# Reshaping a nanobody's interface with lysozyme

The target is a lysozyme from Enterobacteriaceae: MQISNNGIALIKRFEGCRLTAYPDPGTGGDPWTIGYGWTGKVDGKPIKPGMKIDDATADRLLRTGVVSFDQAVSKMLKVSVTQNQYDALVSLAYNIGTRALSTSTLMKKLNAGDVKGKRRLSTVWQILIFLRG

The starting binder is a 116-residue nanobody: QVQLVESGGGLVQPRGSLRLSCAASGFTFSSFLFSWYRQAPGKEREMVSTISSKTGKPNYSDSVKGRFTISRDNAKNTVYLHMNSLKPEDTAVYYCNALNDLLSPWGQGTQVTVSS

Predicted complex (target, then binder):
């Protein structure tokens, strides 16, 4: 499966967009961040204080950056899910990291076919939708 | 395993303020997606606020937007909910939750009562 446009929109809404570089909220410094939580290079250049981008660049960085999370979720998921559930998993991976998701109780129960795992995933999806309304 | 303990509730007059705390214990605090919920008597539990672990962006329900502020302090392993301009309809038991593991039991919560 692959993340849908609805999944991209969900990440955008949940993470928000900042067009001027800012320091990591957790450390107060590195890694510097821009767009929808992007910490990589911008057109070959590292992010520095004062760097600015436009909306189109922020969108491009997110769509490029999500590919690795999308691929990781596709590999770690061993059961069938709906597109909305898949999008929620990729959004969660983007927020907390692929390692945290792969070792989570949510992923273990979901892959074991546990009914509680599917219910927990629906809860995550409803929380992420909450941010749209 | 993450354990979450809510505190800071109490009886307050309308337009008053409270700060709720959610103390977390666990080894991956910075990678957790934290949310505040509330449940008034006879009503379903509803989400109040969330905070992104990646960008730190807060999100709020329409009913509390502009009055409540969520924050996190990774050094103290604590998530806060600053509640201002409190109304009687904010009366509820408030709960925090970390969605990474979808914690099985809800905590005891902390009671917020806004007098009429």

Residues are numbered sequentially along each chain, not by an antibody scheme. All structures and outcomes here are model predictions, not experimental results.

The nanobody's CDR2 loop lies against the target's Arg13 to Gly16, forming hydrogen bonds to Glu15 and nearby Asn95. Leu33 of CDR1 rests on target Phe14, CDR3 reaches target Thr105 and Arg120, and framework side chains cover target Ile127 and Phe130. Each variant is built from, and compared with, the best design so far.

## The CDR2 loop

The first variant combines T50L and K57W. Binder Thr50 rests on target Phe14, while Lys57 lies along target Glu15 and Gly16 and hydrogen-bonds to the Arg13 backbone. When both are introduced, predicted binding improves. Leu50 keeps the Phe14 contact, and Trp57 gives up the hydrogen bond but extends to target Arg18. Leucine suits an aromatic neighbor and tryptophan offers a broad packing face, so either could be responsible. Both are carried forward.

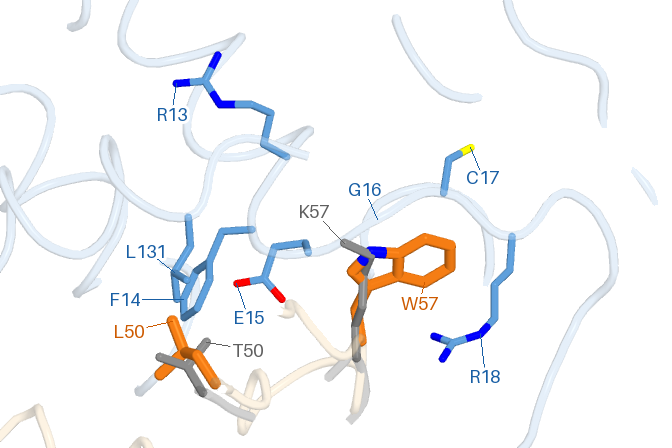
T50L and K57W near target Phe14, Glu15 and Arg18, with old side chains gray, new ones orange and target residues blue. The close-ups each come from a single predicted structure, whose polar contacts are dashed; some don't hold up in repeat predictions, and the text doesn't count them.

Next come S52D and S53V. Binder Ser52 hydrogen-bonds to target Glu15 and Asn95, and Ser53 to Asn95. Should both be made, recognition of the target is predicted to deteriorate sharply. No reliable binding arrangement emerges. Both hydroxyls are gone, and aspartate would put a negative charge beside Glu15, though the pair cannot show which matters more.

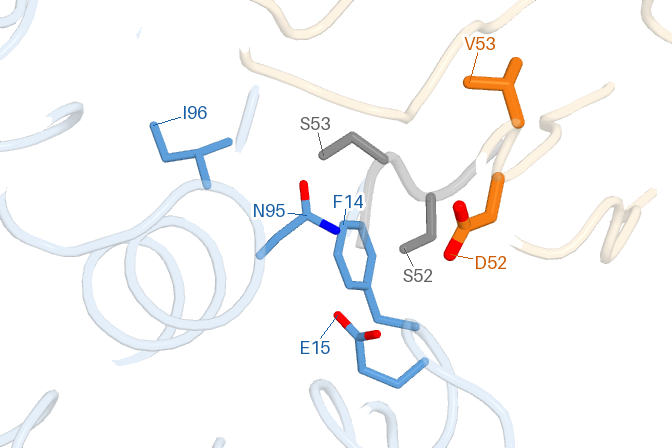
S52D and S53V with target Phe14, Glu15 and Asn95.

S52T and S53L replace the same hydrogen-bonding serines. Carrying them, the modelled complex appears far less stable than with the best design so far. Thr52 rests on target Phe14 without the serine's hydrogen bonds, and Leu53 only grazes target Pro25. Threonine still has a hydroxyl, so added bulk at either position may be spoiling the geometry.

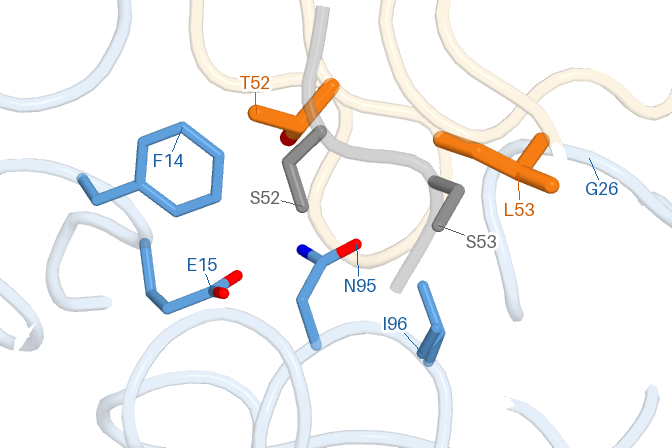
S52T and S53L with target Phe14, Glu15 and Asn95.

T55E alters a binder threonine that packs against target Glu15, hydrogen-bonds to its side chain and backbone, and reaches target Arg18 through its own backbone. Where this substitution is made, predicted affinity falls steeply. The model cannot place the binder with confidence. Glutamate is longer, cannot donate the hydroxyl's hydrogen bond, and probably repels Glu15.

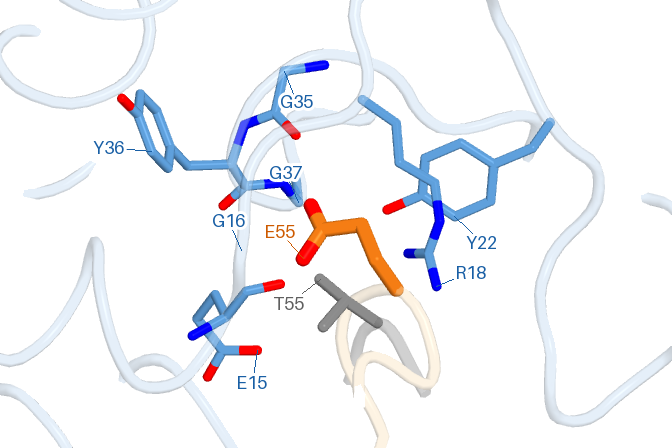
T55E laid onto the earlier design's pose, near target Glu15, Arg18 and Tyr22.

S53A and G56H change the binder serine bonded to target Asn95 and a glycine that just brushes target Arg18 and Pro25. If they are introduced, the predicted verdict for binding is essentially no change. Ala53 bonds to Asn95 through its backbone, and His56 settles against Pro25. The hydroxyl at 53 may be dispensable, or histidine may offset its loss. Neither substitution is kept.

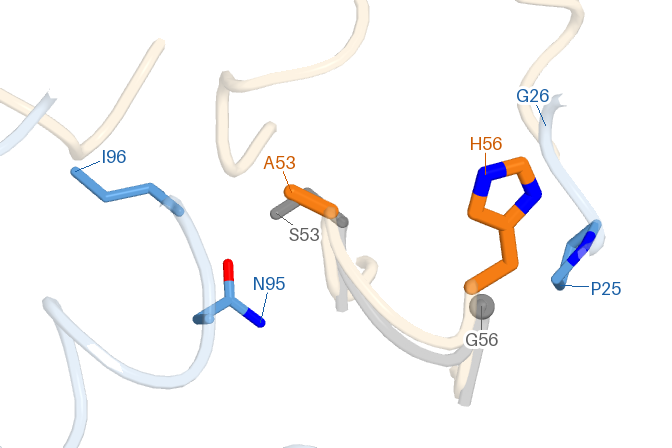
S53A and G56H with target Pro25, Gly26 and Asn95.

S52D returns, now with L103V in CDR3. Binder Ser52 bridges target Glu15 and Asn95, and Leu103 leans on target Arg120. This variant is predicted to engage the target far less strongly than the best design so far. Its placement is again uncertain. Asp52 is common to both such results, which points toward charge repulsion without clearing Val103.

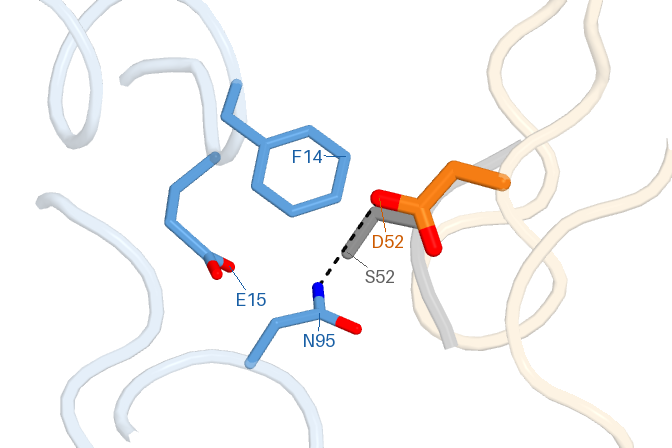
S52D with target Phe14, Glu15 and Asn95.

S52P changes that bridge between target Glu15 and Asn95 on its own. When it is introduced, predicted binding declines drastically. No dependable model of the complex results. Proline lacks both a hydroxyl and a backbone NH, and its ring may also distort the loop.

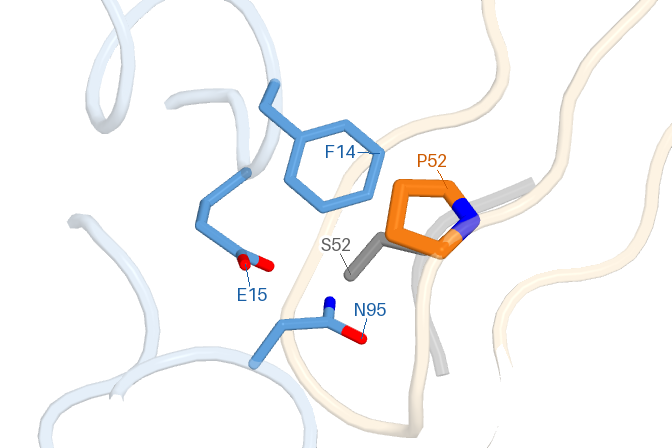
S52P laid onto the earlier design's pose, beside target Phe14, Glu15 and Asn95.

S52A removes just the hydroxyl that bonds to target Glu15 and Asn95. Should it be made, recognition is expected to deteriorate, though less severely than with proline. Ala52 still touches Glu15 but makes neither hydrogen bond, and new contacts elsewhere do not compensate. Small size apparently preserves the fit, while the hydroxyl adds to it.

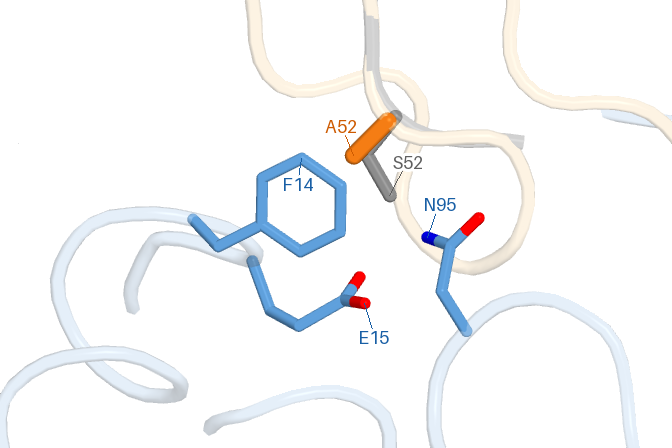
S52A with target Phe14, Glu15 and Asn95.

S53R and T55V replace the binder's partners for target Asn95 and Glu15, respectively. Carrying both, the modelled complex appears much less stable. Arg53 scarcely reaches target Asp24, Val55 lies against target Tyr22 and Pro25, and binder Ser52 and Trp57 lose their hold on Glu15. Valine resembles threonine without its hydroxyl, which may explain this, but the bulky arginine could contribute too.

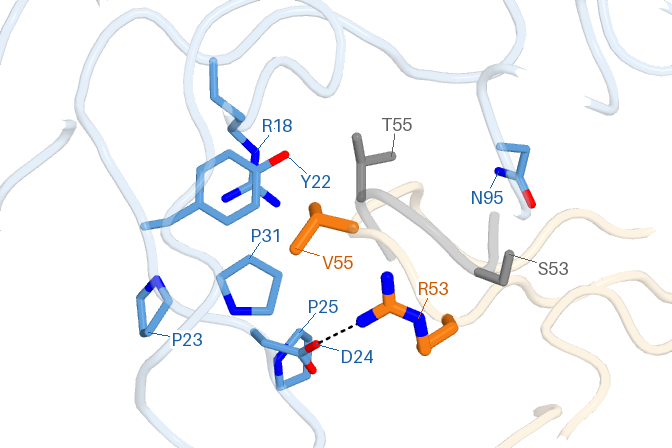
S53R and T55V with target Tyr22, Asp24, Pro25 and Asn95.

T55M changes only the threonine that grips target Glu15. Where it is made, predicted affinity drops a long way. The binder finds no convincing position. Methionine is uncharged, so repulsion cannot be the whole story at 55; extra length and the missing hydroxyl are likelier shared causes.

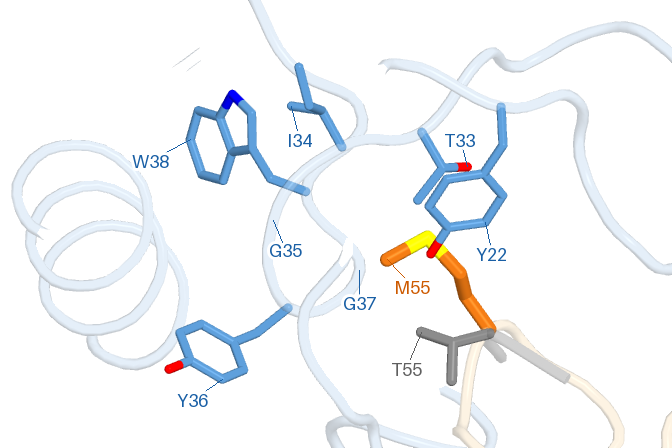
T55M laid onto the earlier design's pose, near target Tyr22, Gly35 and Gly37.

T55K and W57Q replace that threonine and the tryptophan spanning target Glu15, Gly16 and Arg18. If both are introduced, the predicted verdict is severe impairment. The binder shifts: Lys55 merely skims target Thr33 and Gly37, Gln57 retains only Gly16, and the binder's Ser52–Glu15 and Ser53–Asn95 hydrogen bonds break. Lysine might seem a natural partner for Glu15, but no salt bridge forms. Either substitution could be behind the loss.

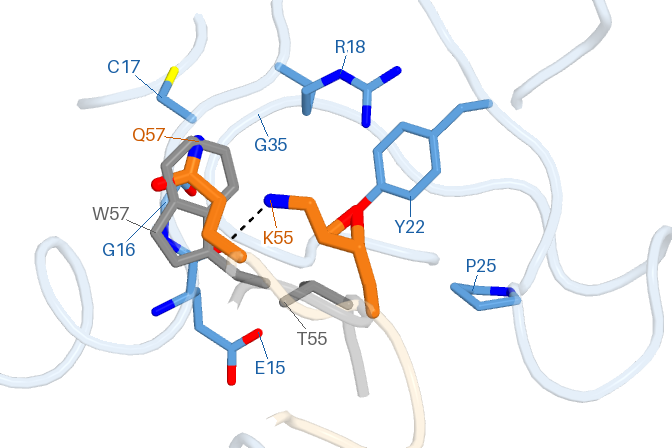
T55K and W57Q with target Glu15, Gly16, Arg18 and Tyr22.

## CDR3 and the flank of CDR2

N100D alters a binder asparagine that lightly touches target Ile96. This variant is predicted to engage the target about as strongly as the best design so far. Asp100 only brushes target Arg120, apparently too loosely for the opposite charges to help. It is not kept.

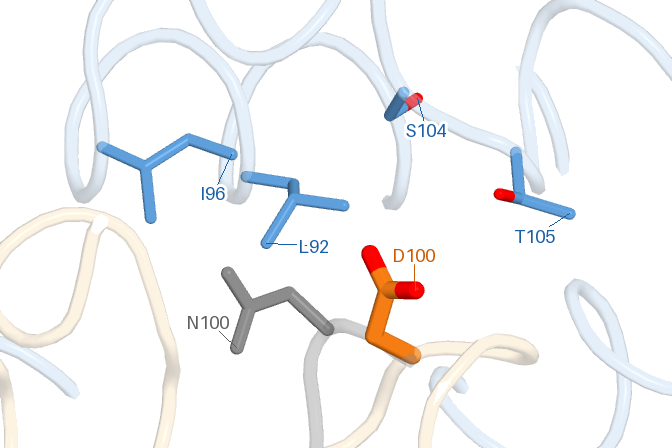
N100D with target Leu92, Ile96, Ser104 and Thr105.

L102T replaces a CDR3 leucine resting on target Thr123. When it is introduced, predicted binding improves. Thr102 now lies against target Arg120, and binder Phe32 gains contact with target Phe14, Leu92 and Asn95, although the Ser53–Asn95 hydrogen bond and the Leu103–Arg120 contact disappear. A smaller, more polar residue may let the loops settle better against this polar stretch. Thr102 joins Leu50 and Trp57 in the best design so far.

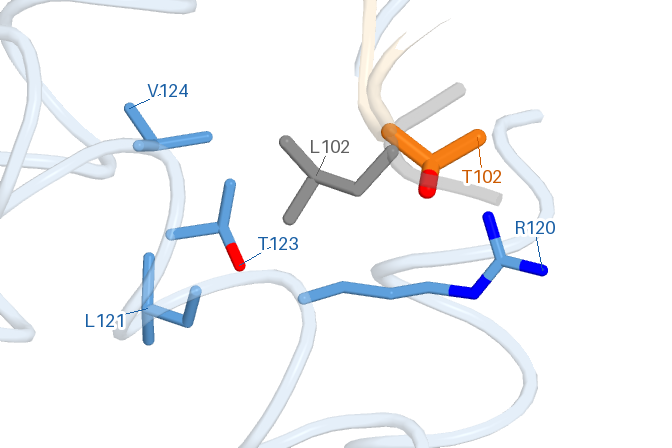
L102T with target Arg120, Leu121 and Thr123.

W57K restores the original lysine in place of the ring covering target Glu15, Gly16 and Arg18. Should it be made, recognition is predicted to deteriorate greatly. Lys57 regains its bond to the target's Arg13 backbone but leaves Arg18, the binder shifts, and its Phe32 loses contact. Even a new salt bridge from binder Asp62 to target Arg132 does not make up the difference. This isolates tryptophan's value, which probably lies in steadying the loop with its flat face.

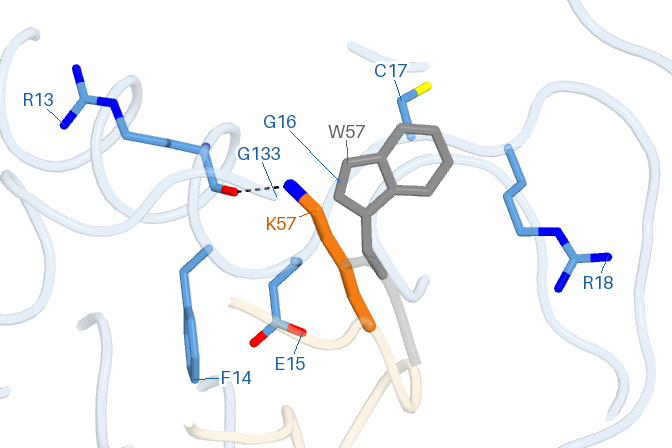
W57K with target Arg13, Glu15, Gly16 and Arg18.

D101Y replaces a CDR3 aspartate that hydrogen-bonds to the backbone of target Thr105 and Leu106 and forms a salt bridge with target Arg120. Carrying it, the modelled complex appears less stable. Tyr101 simply rests on target Ser104, and binder Phe32 disengages. A compact carboxylate suits backbone NH groups and arginine, and a neutral ring probably cannot stand in for it.

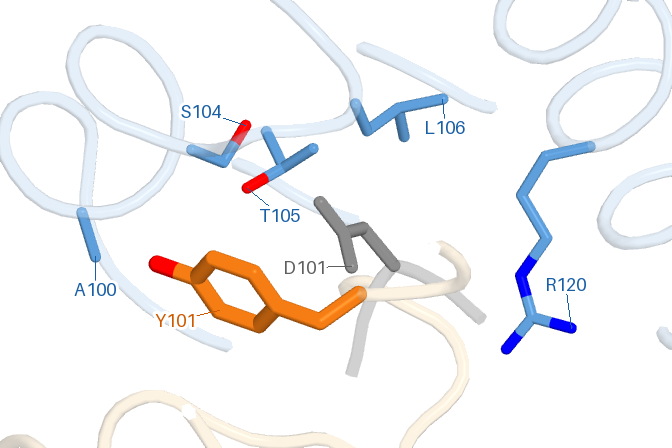
D101Y with target Ser104, Thr105, Leu106 and Arg120.

## CDR1 and its CDR2 neighbors

L33S shortens a CDR1 side chain that packs against target Phe14 and Ile127. Where it is made, predicted affinity climbs. Ser33 has only glancing contact with Phe14 and Asn95, and binder Phe32 loses its contacts. However, binder Ser30 meets target Gly26, while framework Tyr37 hydrogen-bonds to target Gln126 and Met47 packs against it. Serine's own contacts do not explain the gain; removing bulk may let the framework seat better. Ser33 is carried forward.

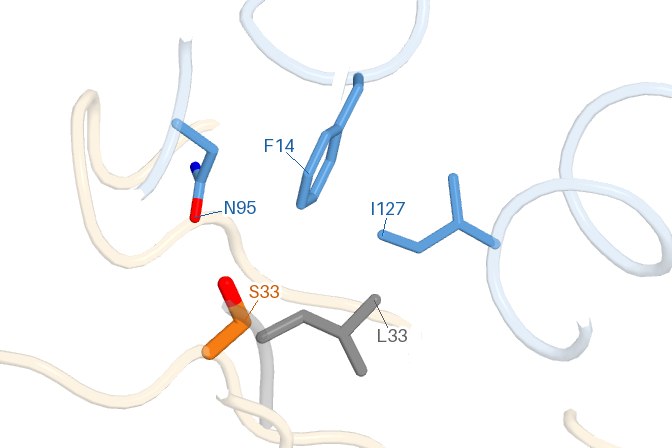
L33S with target Phe14, Asn95 and Ile127.

K54P replaces a binder lysine that lies among target Glu15, Gly37, Tyr94 and Asn95 and hydrogen-bonds to the Gly37 backbone. If it is introduced, the predicted verdict is heavy impairment. No trustworthy arrangement is found. Proline has neither lysine's reach nor its amine, and may also bend the loop away from its partners.

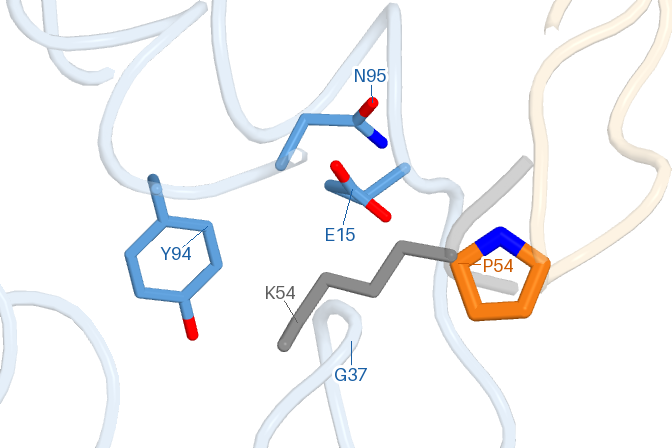
K54P with target Glu15, Gly37, Tyr94 and Asn95.

S53I changes a binder serine that, in the best design so far, again hydrogen-bonds to target Asn95. This variant is predicted to engage the target less strongly. Ile53 only grazes target Pro25. Binder Phe32 recovers its contacts, but those gained with Ser33, at target Gly26 and Gln126, vanish. Since alanine was tolerated alongside G56H, bulk may matter more here than the lost hydroxyl.

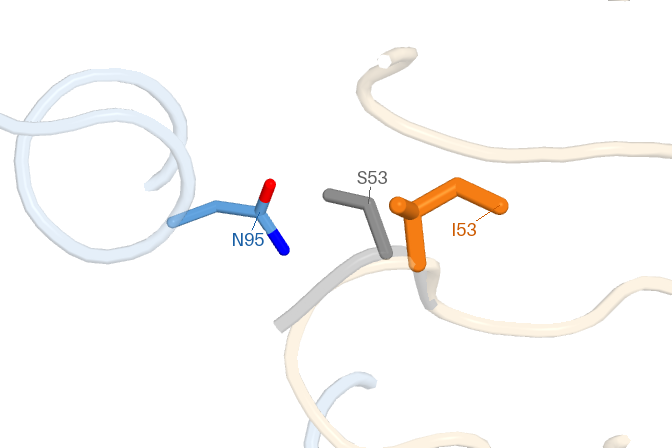
S53I beside target Asn95.

## The resulting interface

The best design overall carries L33S, T50L, K57W and L102T: QVQLVESGGGLVQPRGSLRLSCAASGFTFSSFSFSWYRQAPGKEREMVSLISSKTGWPNYSDSVKGRFTISRDNAKNTVYLHMNSLKPEDTAVYYCNALNDTLSPWGQGTQVTVSS

It is predicted to bind far better than the starting nanobody, and its interface is modelled with confidence.

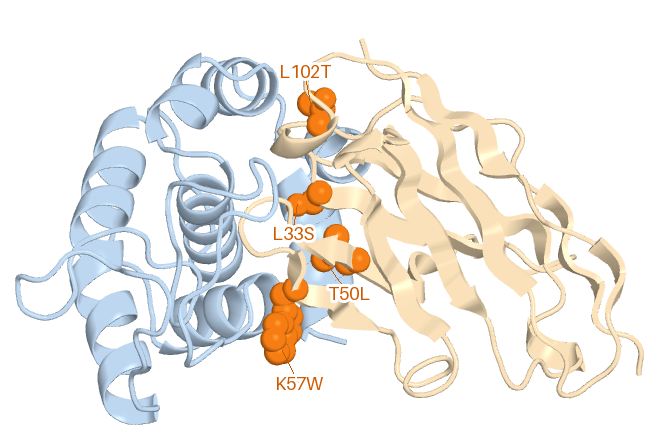
The whole final complex, with the target pale blue, the binder pale orange and side chains that differ from the start as orange spheres.

## What this target wants

The predictions favor a CDR2 loop fitted closely around target Glu15 and Asn95. Binder positions 52 and 55 do best with their small hydroxyl side chains, serine and threonine. Position 53 favors a small residue, 54 a lysine reaching the target's Gly37 backbone, and 57 a tryptophan across target Glu15, Gly16 and Arg18. Leu50 packs against target Phe14 and Phe130, although its benefit is never tested alone.

Beyond CDR2, the models favor Asp101 facing the target's Thr105 backbone, and smaller polar residues in place of leucine at 33 and 102, with framework Tyr37 and Met47 meeting target Gln126. They disfavor acidic residues beside Glu15, proline at 52 or 54, bulk at 53, long side chains at 55, lysine at 57 and tyrosine at 101. Added contacts elsewhere do not rescue the predicted binding of any variant that disrupts the hydrogen bonds to Glu15.